Side-chain edits in a nanobody against a Fusobacterium DUF370 protein

The target was a DUF370 domain-containing protein from Fusobacterium: MYIYLEDEKIVSGKKIVAIIDYIHLNSEENREFLENEKKFKKIINLAPGSEKSAVITEDIIYFTSYALSTLIRRGNEYFRLSGGKNE

The starting binder was a nanobody: EVQLVESGGRLVRTGGSLRLSCAASGFTRSIYYIGWFRQAPGKEREVVAAINTLVQLPTHASFVKGRFTISRDNAKNTVYLQMNSLKPEDTAVYYCAARDKSSPHTEWDMDYWGQGTQVTVSS

Computed backbone of the complex, before any changes:
């Protein structure tokens, strides 16, 4: 499955560690998690001011304007249209 | 009580420089964004520069590319806007603003606004 972001960015589902709703990132637990993750990962904000989800991968943290449900639905649509091919 | 207090706005000549300061206090929750907006007469308020405080990542509007720089002093809880190569088009009231909500209703939806500081750039 693939997750499709702004600016034609594509993330393989095999590389995704977590997809987190932006509303939950400001808890103390998630702030600590994010502080640890950013020590080892590049941060790319695709939607400054309009962030709805964080897509955490093995090497990059993306902030995106797409809601978690939208990311999952788009990934499933592309998977179905591509004939079920996975990576 | 939440307070955002701007200072540093004044009259400067074209090509001049100016530094704005915003002292932030009274927040009971963590903030998601803090930054600078401006409004010229008859125009809508627009983002100039803001810092995503979850990862300390600045964003600058395209119209200020290379001329303005936002920075933050966490020890003093102060946000700065360094403005260089000022043009008459930069004449506006400059507002400090902060967001402590995680679910914005619109782009650059901010919860707290300062009173503003006037910047005037003469020809």
């Amino acid at each position: 499955m693939y997750i499709y972001l702004e600016d034609e960015k594509i993330v393989s589902g095999k590389k995704i560690v977590a997809i987190i709703d932006y509303i939950h990132l400001n808890s103390e637990e998630n702030r600590e998690f994010l502080e640890n993750e950013k020590k080892f990962k590049k941060i790319i904000n695709l939607a400054p001011g309009s962030e709805k989800s964080a897509v955490i991968t093995e090497d990059i943290i993306y902030f995106t304007s797409y809601a978690l449900s939208t990311l999952i639905r788009r990934g499933n649509e592309y998977f179905r249209l591509s004939g079920g091919k996975n990576e | 009580e939440v307070q955002l207090v701007e200072s540093g706005g004044r009259l400067v000549r074209t090509g001049g420089s100016l530094r704005l300061s915003c002292a932030a206090s009274g927040f009971t929750r963590s903030i998601y964004y803090i930054g600078w907006f401006r409004q010229a007469p008859g125009k809508e308020r627009e983002v100039v520069a803001a810092i995503n405080t979850l990862v300390q990542l600045p964003t600058h509007a395209s119209f200020v590319k290379g001329r303005f720089t936002i920075s933050r002093d966490n020890a003093k809880n102060t946000v700065y806007l360094q403005m260089n190569s000022l043009k008459p088009e930069d004449t506006a009231v400059y507002y400090c603003a902060a967001r402590d909500k995680s679910s914005p209703h619109t782009e650059w939806d901010m919860d707290y606004w300062g009173q503003g500081t006037q910047v005037t750039v003469s020809s």

The target site comprised a helical region around Tyr22, Ile23, Leu25 and Asn26, a hydrophobic patch of Leu34, Ile43 and Phe63, and a loop from Pro48 to Glu51. All three of the nanobody's complementarity-determining regions (CDRs) made contact. Residues are numbered sequentially along each chain, without an antibody scheme. All structures and binding changes described here were computed, and none was measured. Each design was made from the running best, initially the starting nanobody.

1. S30N and L57R replaced two peripheral residues: Ser30 in CDR1 grazed target Asn26, and Leu57 in CDR2 grazed target Ile43 and Asn45. After these edits, the binder was predicted to bind more loosely. No reliable pose emerged, and such light contacts did not explain the loss.

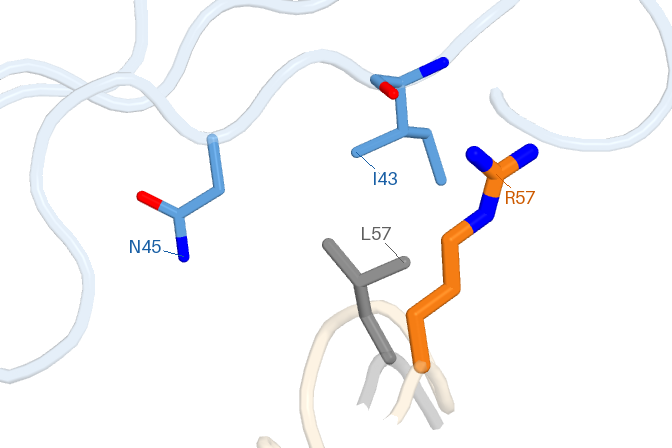
L57R overlaid on the earlier pose, with the old side chain in gray, the new one in orange, and target Ile43 and Asn45 in blue. These views use one predicted model apiece and draw its polar contacts as dashes; the discussion ignores those that don't recur across predictions.

2. V55Q, E107Y and W108Q were combined. Val55 in CDR2 sat on the target's hydrophobic patch. In CDR3, Glu107 skimmed the target loop, while Trp108 lay against its Pro48 and Gly49, sharing a backbone hydrogen bond with the latter. The edited binder was predicted to underperform the running best. Its placement was uncertain, but polar glutamines probably suited these packing roles poorly.

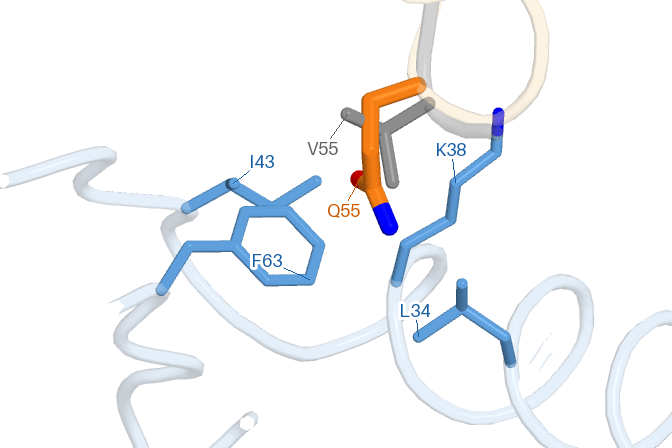
V55Q overlaid on the earlier pose, with target Leu34, Lys38, Ile43 and Phe63.

3. S103A removed the hydroxyl from a CDR3 serine that brushed target Ile23. Against the running best, it roughly tied on predicted binding and was not kept. Ala103 made no steady contact, and binder Leu54 lost its packing on target Asn26, suggesting that neither contact mattered much.

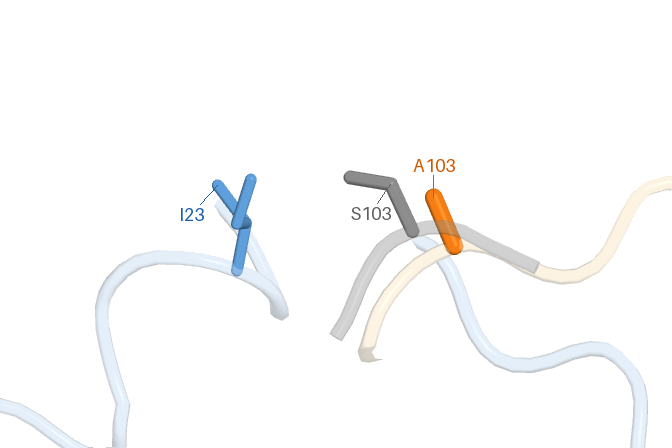
S103A with target Ile23.

4. L54F changed the CDR2 leucine that nestled against target Tyr22, Leu25 and Asn26. The edit weakened predicted binding. No dependable pose was obtained, but since phenylalanine is also hydrophobic, its larger, flat ring was the likely difficulty.

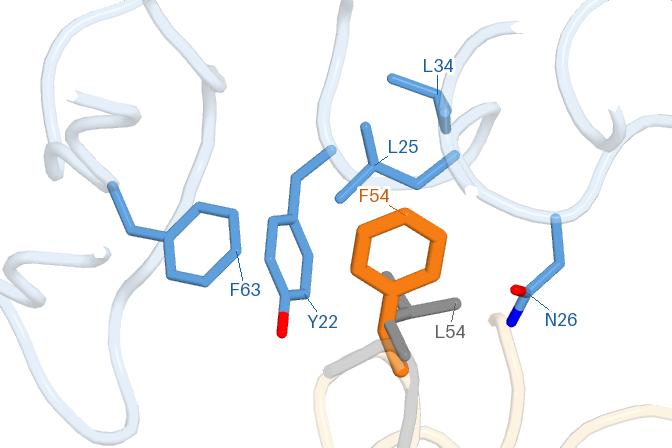
L54F with target Tyr22, Leu25, Asn26, Leu34 and Phe63.

5. Y32L and L54V shrank two residues facing the helical region: Tyr32 in CDR1, which rested on target Asn26, and Leu54. Binding was computed for this variant, and the result was a loss relative to the running best. The new contacts were unresolved, though shorter side chains may have left gaps.

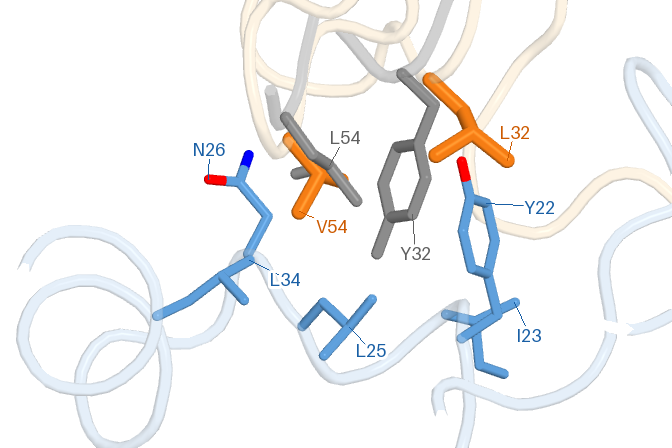
L54V and Y32L with target Tyr22, Ile23, Leu25, Asn26 and Leu34.

6. S102F, E107M and W108I altered CDR3, where Ser102 leaned on target Ile23 and the other two residues met the target loop. With these edits applied, expected binding was reduced. The binder could not be placed confidently. Losing the broad tryptophan ring was a plausible cause, as in design 2, although neither design isolated it.

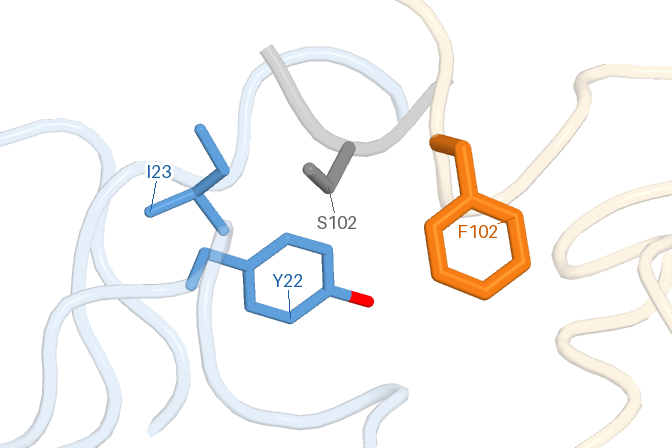
S102F overlaid on the earlier pose, with target Tyr22 and Ile23.

7. R99H came with S102D, beside target Ile23. Arg99 in CDR3 had formed a salt bridge with target Glu51 and a hydrogen bond to the backbone of target Gly49. After the edits, the binder was expected to bind more loosely. The pose was uncertain, but histidine, shorter and mostly neutral, probably could not sustain the salt bridge.

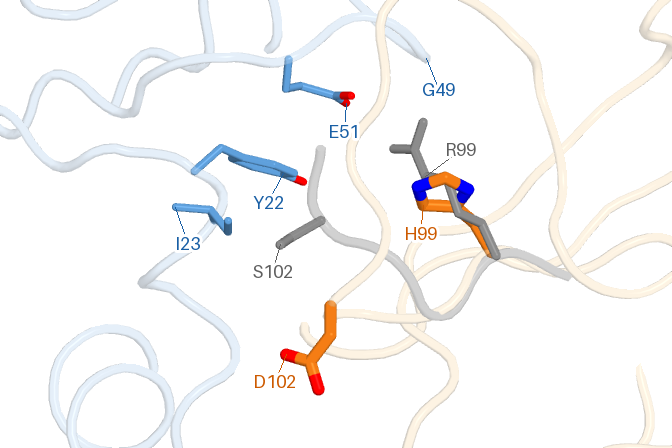
R99H and S102D on the earlier pose, with target Tyr22, Ile23, Gly49 and Glu51.

8. S30G, I31V and V55G trimmed three side chains. Ser30 and Ile31 in CDR1 had little or no target contact, whereas Val55 covered the hydrophobic patch. The trimmed binder underperformed the running best in predicted binding. No clear pose resulted; glycine may have left the patch bare or made the CDRs too flexible.

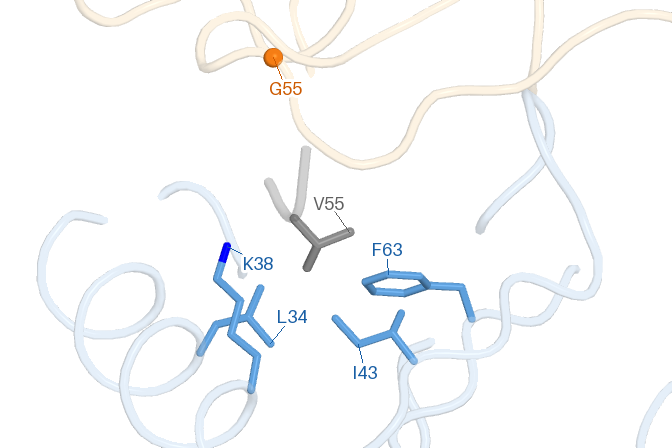
V55G on the earlier pose, with target Leu34, Lys38, Ile43 and Phe63.

9. Q56D in CDR2 and K101I in CDR3 replaced residues with no steady target contact. Against the running best, the pair won on predicted binding and was carried forward. Asp56 formed a salt bridge with target Lys38, and Ile101 packed against target Tyr22, Ile23 and Asn26. Either the charge pair or the added nonpolar contact could explain the gain. It came even though binder Tyr32 and Leu54 stopped packing on target Asn26, and binder Asn52 lost a hydrogen bond to target Glu51.

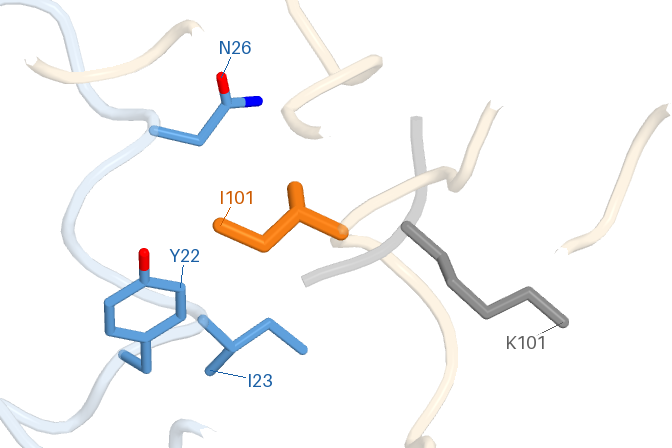
K101I with target Tyr22, Ile23 and Asn26.

10. L54E put an acid in place of the leucine lying against target Tyr22 and Leu25. The edit greatly weakened modelled binding. There was no trustworthy pose, but pressing a carboxylate against these largely nonpolar residues would probably strip its water with little compensation.

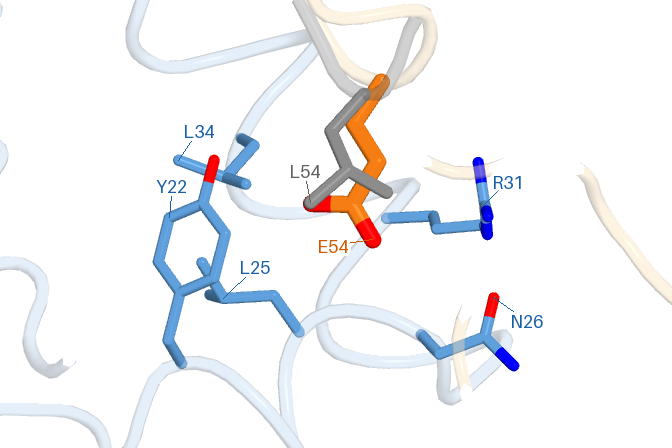
L54E on the earlier pose, with target Tyr22, Leu25, Asn26, Arg31 and Leu34.

11. R29S removed a CDR1 arginine that made a backbone hydrogen bond with target Arg31 while bringing two positive charges close together. Binding was computed, and the result was a large loss relative to the running best. No firm pose emerged, and the earlier contacts did not explain the loss, since relieving repulsion would ordinarily help.

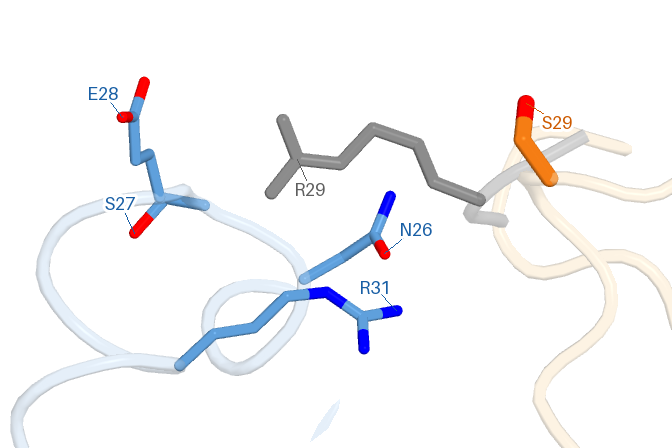
R29S on the earlier pose, with target Asn26, Ser27, Glu28 and Arg31.

12. S30Y, N52I and L54N all faced the helical region. Ser30 grazed target Asn26, Asn52 in CDR2 hydrogen-bonded to target Tyr22, and Leu54 covered target Tyr22 and Leu25. With these edits applied, predicted binding was sharply reduced. The geometry was unresolved, but isoleucine lacks a hydrogen-bonding side chain, and asparagine probably replaced leucine's nonpolar surface poorly.

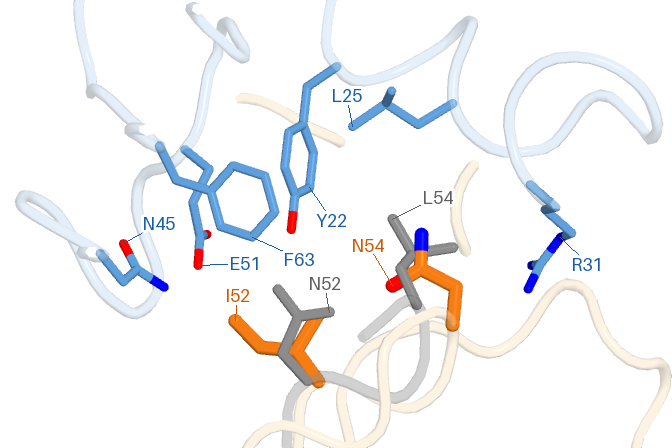
L54N and N52I on the earlier pose, with target Tyr22, Leu25, Arg31, Asn45, Glu51 and Phe63.

13. L57V and W108Q changed the leucine that skimmed target Ile43 and Asn45 and the tryptophan covering target Pro48 and Gly49. After these edits, the binder was predicted to bind far more loosely. Its placement was unreliable, but another loss involving Trp108 strengthened the inference that the target loop favored a broad ring.

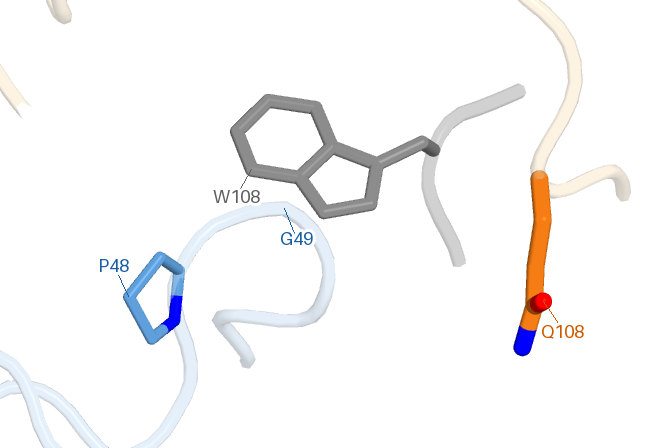
W108Q overlaid on the earlier pose, with target Pro48 and Gly49.

14. R29S, Y32A and S102R were made together. Arg29 lay beside target Arg31, Tyr32 now rested on target Tyr22, and Ser102 only brushed target Ile23. This binder was predicted to outbind the running best and replaced it. Ser29 lightly touched target Asn26 and Arg31, Ala32 grazed target Tyr22, and Arg102 had no steady partner. Binder Leu54 gained a backbone hydrogen bond to target Lys38. Less bulk and repulsion may have let the binder settle differently, but R29S alone had fared badly, so its effect apparently depended on the accompanying edits.

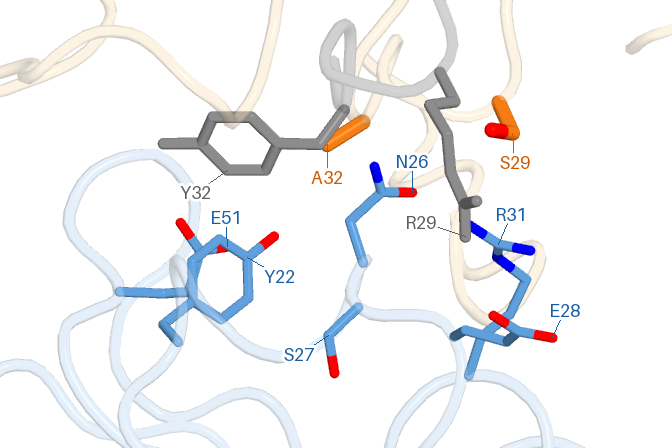
R29S and Y32A with target Tyr22, Asn26, Ser27, Glu28, Arg31 and Glu51.

15. T59G, I101P and E107G replaced Thr59 in CDR2, which rested on target Pro48, Ile101 on the helical region, and Glu107 at the edge of the target loop. Against the running best, the set lost heavily on predicted binding. No convincing pose was found. Lost packing or an altered CDR3 backbone could have been responsible, since proline restricts a chain and glycine loosens it.

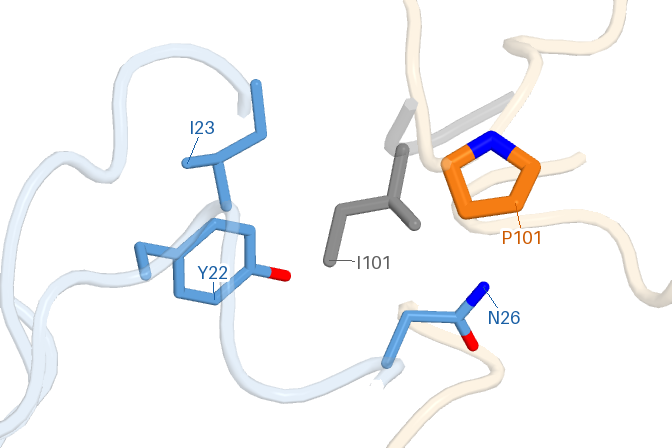
I101P with target Tyr22, Ile23 and Asn26.

16. A32I and L54M changed the alanine grazing target Tyr22 and the leucine on target Tyr22 and Leu25. The pair greatly weakened predicted binding. Ile32 made only light contacts, and Met54 kept leucine's packing partners, while the backbone hydrogen bond to target Lys38 passed to binder Val55. Binder Ile101 lost its packing on target Tyr22, perhaps through crowding around that ring.

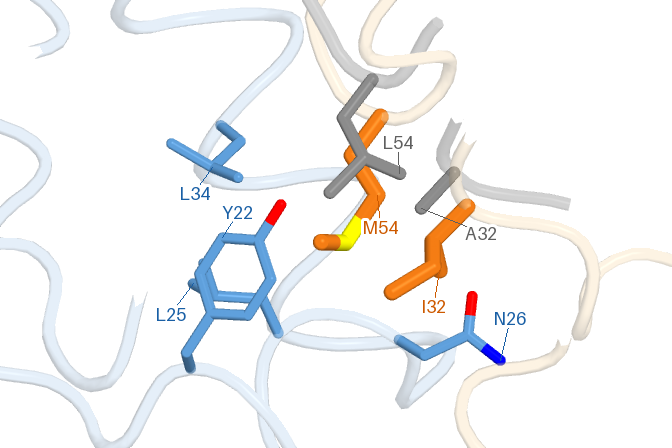
L54M and A32I with target Tyr22, Leu25, Asn26 and Leu34.

17. L54H alone replaced the same leucine on target Tyr22 and Leu25. Binding was computed, and the result was a large loss relative to the running best. His54 kept those contacts and added packing and a hydrogen bond with target Asn26, but binder Ile101 no longer packed there. Burying a polar ring may have cost more than the new contacts repaid.

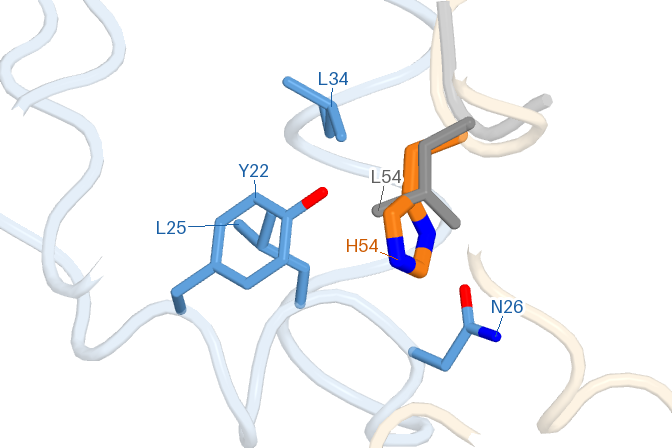
L54H with target Tyr22, Leu25, Asn26 and Leu34.

18. V55I enlarged the valine on target Leu34, Ile43 and Phe63, while T106S trimmed a CDR3 residue grazing target Gly49. With both applied, expected binding was reduced. Ser106 kept its light contact and binder Asn52 regained its hydrogen bond to target Glu51, but Ile55 did not pack on target Leu34. The extra carbon may have fitted the patch less well.

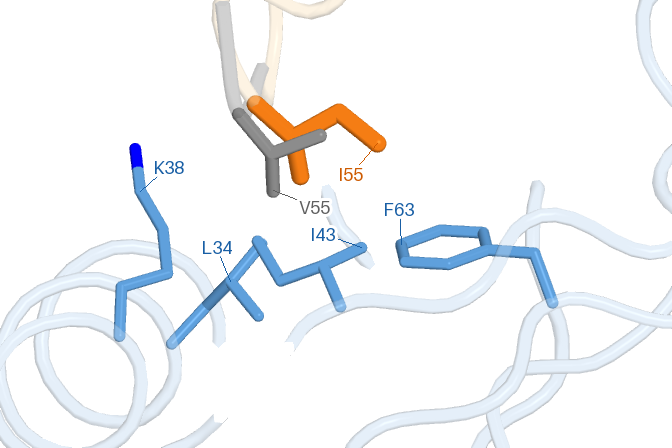
V55I with target Leu34, Lys38, Ile43 and Phe63.

19. A32D placed a short acidic side chain where alanine had just reached target Tyr22. After this edit, the binder was predicted to bind tighter and became the running best. Asp32 packed against that tyrosine and hydrogen-bonded to it, and binder Ser29 gained a hydrogen bond to target Arg31, although binder Tyr33 lost its packing on target Gly49. A carboxylate is a good acceptor for a tyrosine hydroxyl, which probably contributed to the gain.

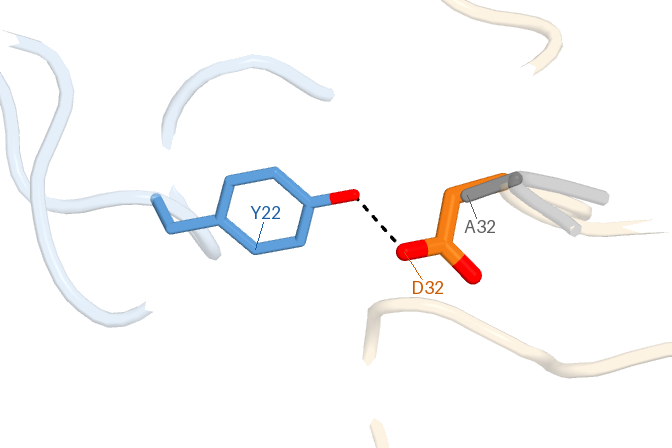
A32D with target Tyr22.

Design 19 was the best overall, with a confidently modelled interface and far better predicted binding than the start. It carried R29S, Y32D, Q56D, K101I and S102R: EVQLVESGGRLVRTGGSLRLSCAASGFTSSIDYIGWFRQAPGKEREVVAAINTLVDLPTHASFVKGRFTISRDNAKNTVYLQMNSLKPEDTAVYYCAARDIRSPHTEWDMDYWGQGTQVTVSS

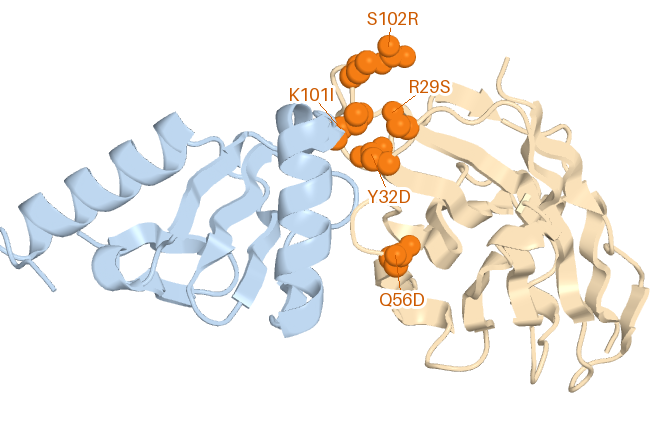
The final complex, with the target in pale blue, the binder in pale orange, and side chains that differ from the start as orange spheres.

For this target, the predictions favored closely fitted hydrophobic residues: binder Leu54 and Ile101 around target Tyr22, binder Val55 on target Ile43 and Phe63, and binder Trp108 across target Pro48 and Gly49. The evidence was firmest for Leu54, where aromatic, acidic and polar replacements each lost on their own.

Around these, the predictions favored matched polar partners. Binder Asp32 and Asn52 hydrogen-bonded to target Tyr22, while binder Asp56 and Arg99 formed salt bridges with target Lys38 and Glu51, respectively. Binder Tyr33 hydrogen-bonded to target Asn45 and Glu51 but was never varied.

The predictions disfavored replacing binder Leu54 or making R29S without its accompanying edits. On the less direct evidence of combined edits, they also disfavored resizing binder Val55, giving up binder Arg99 or Trp108, and introducing glycine or proline where a side chain already packed against the target.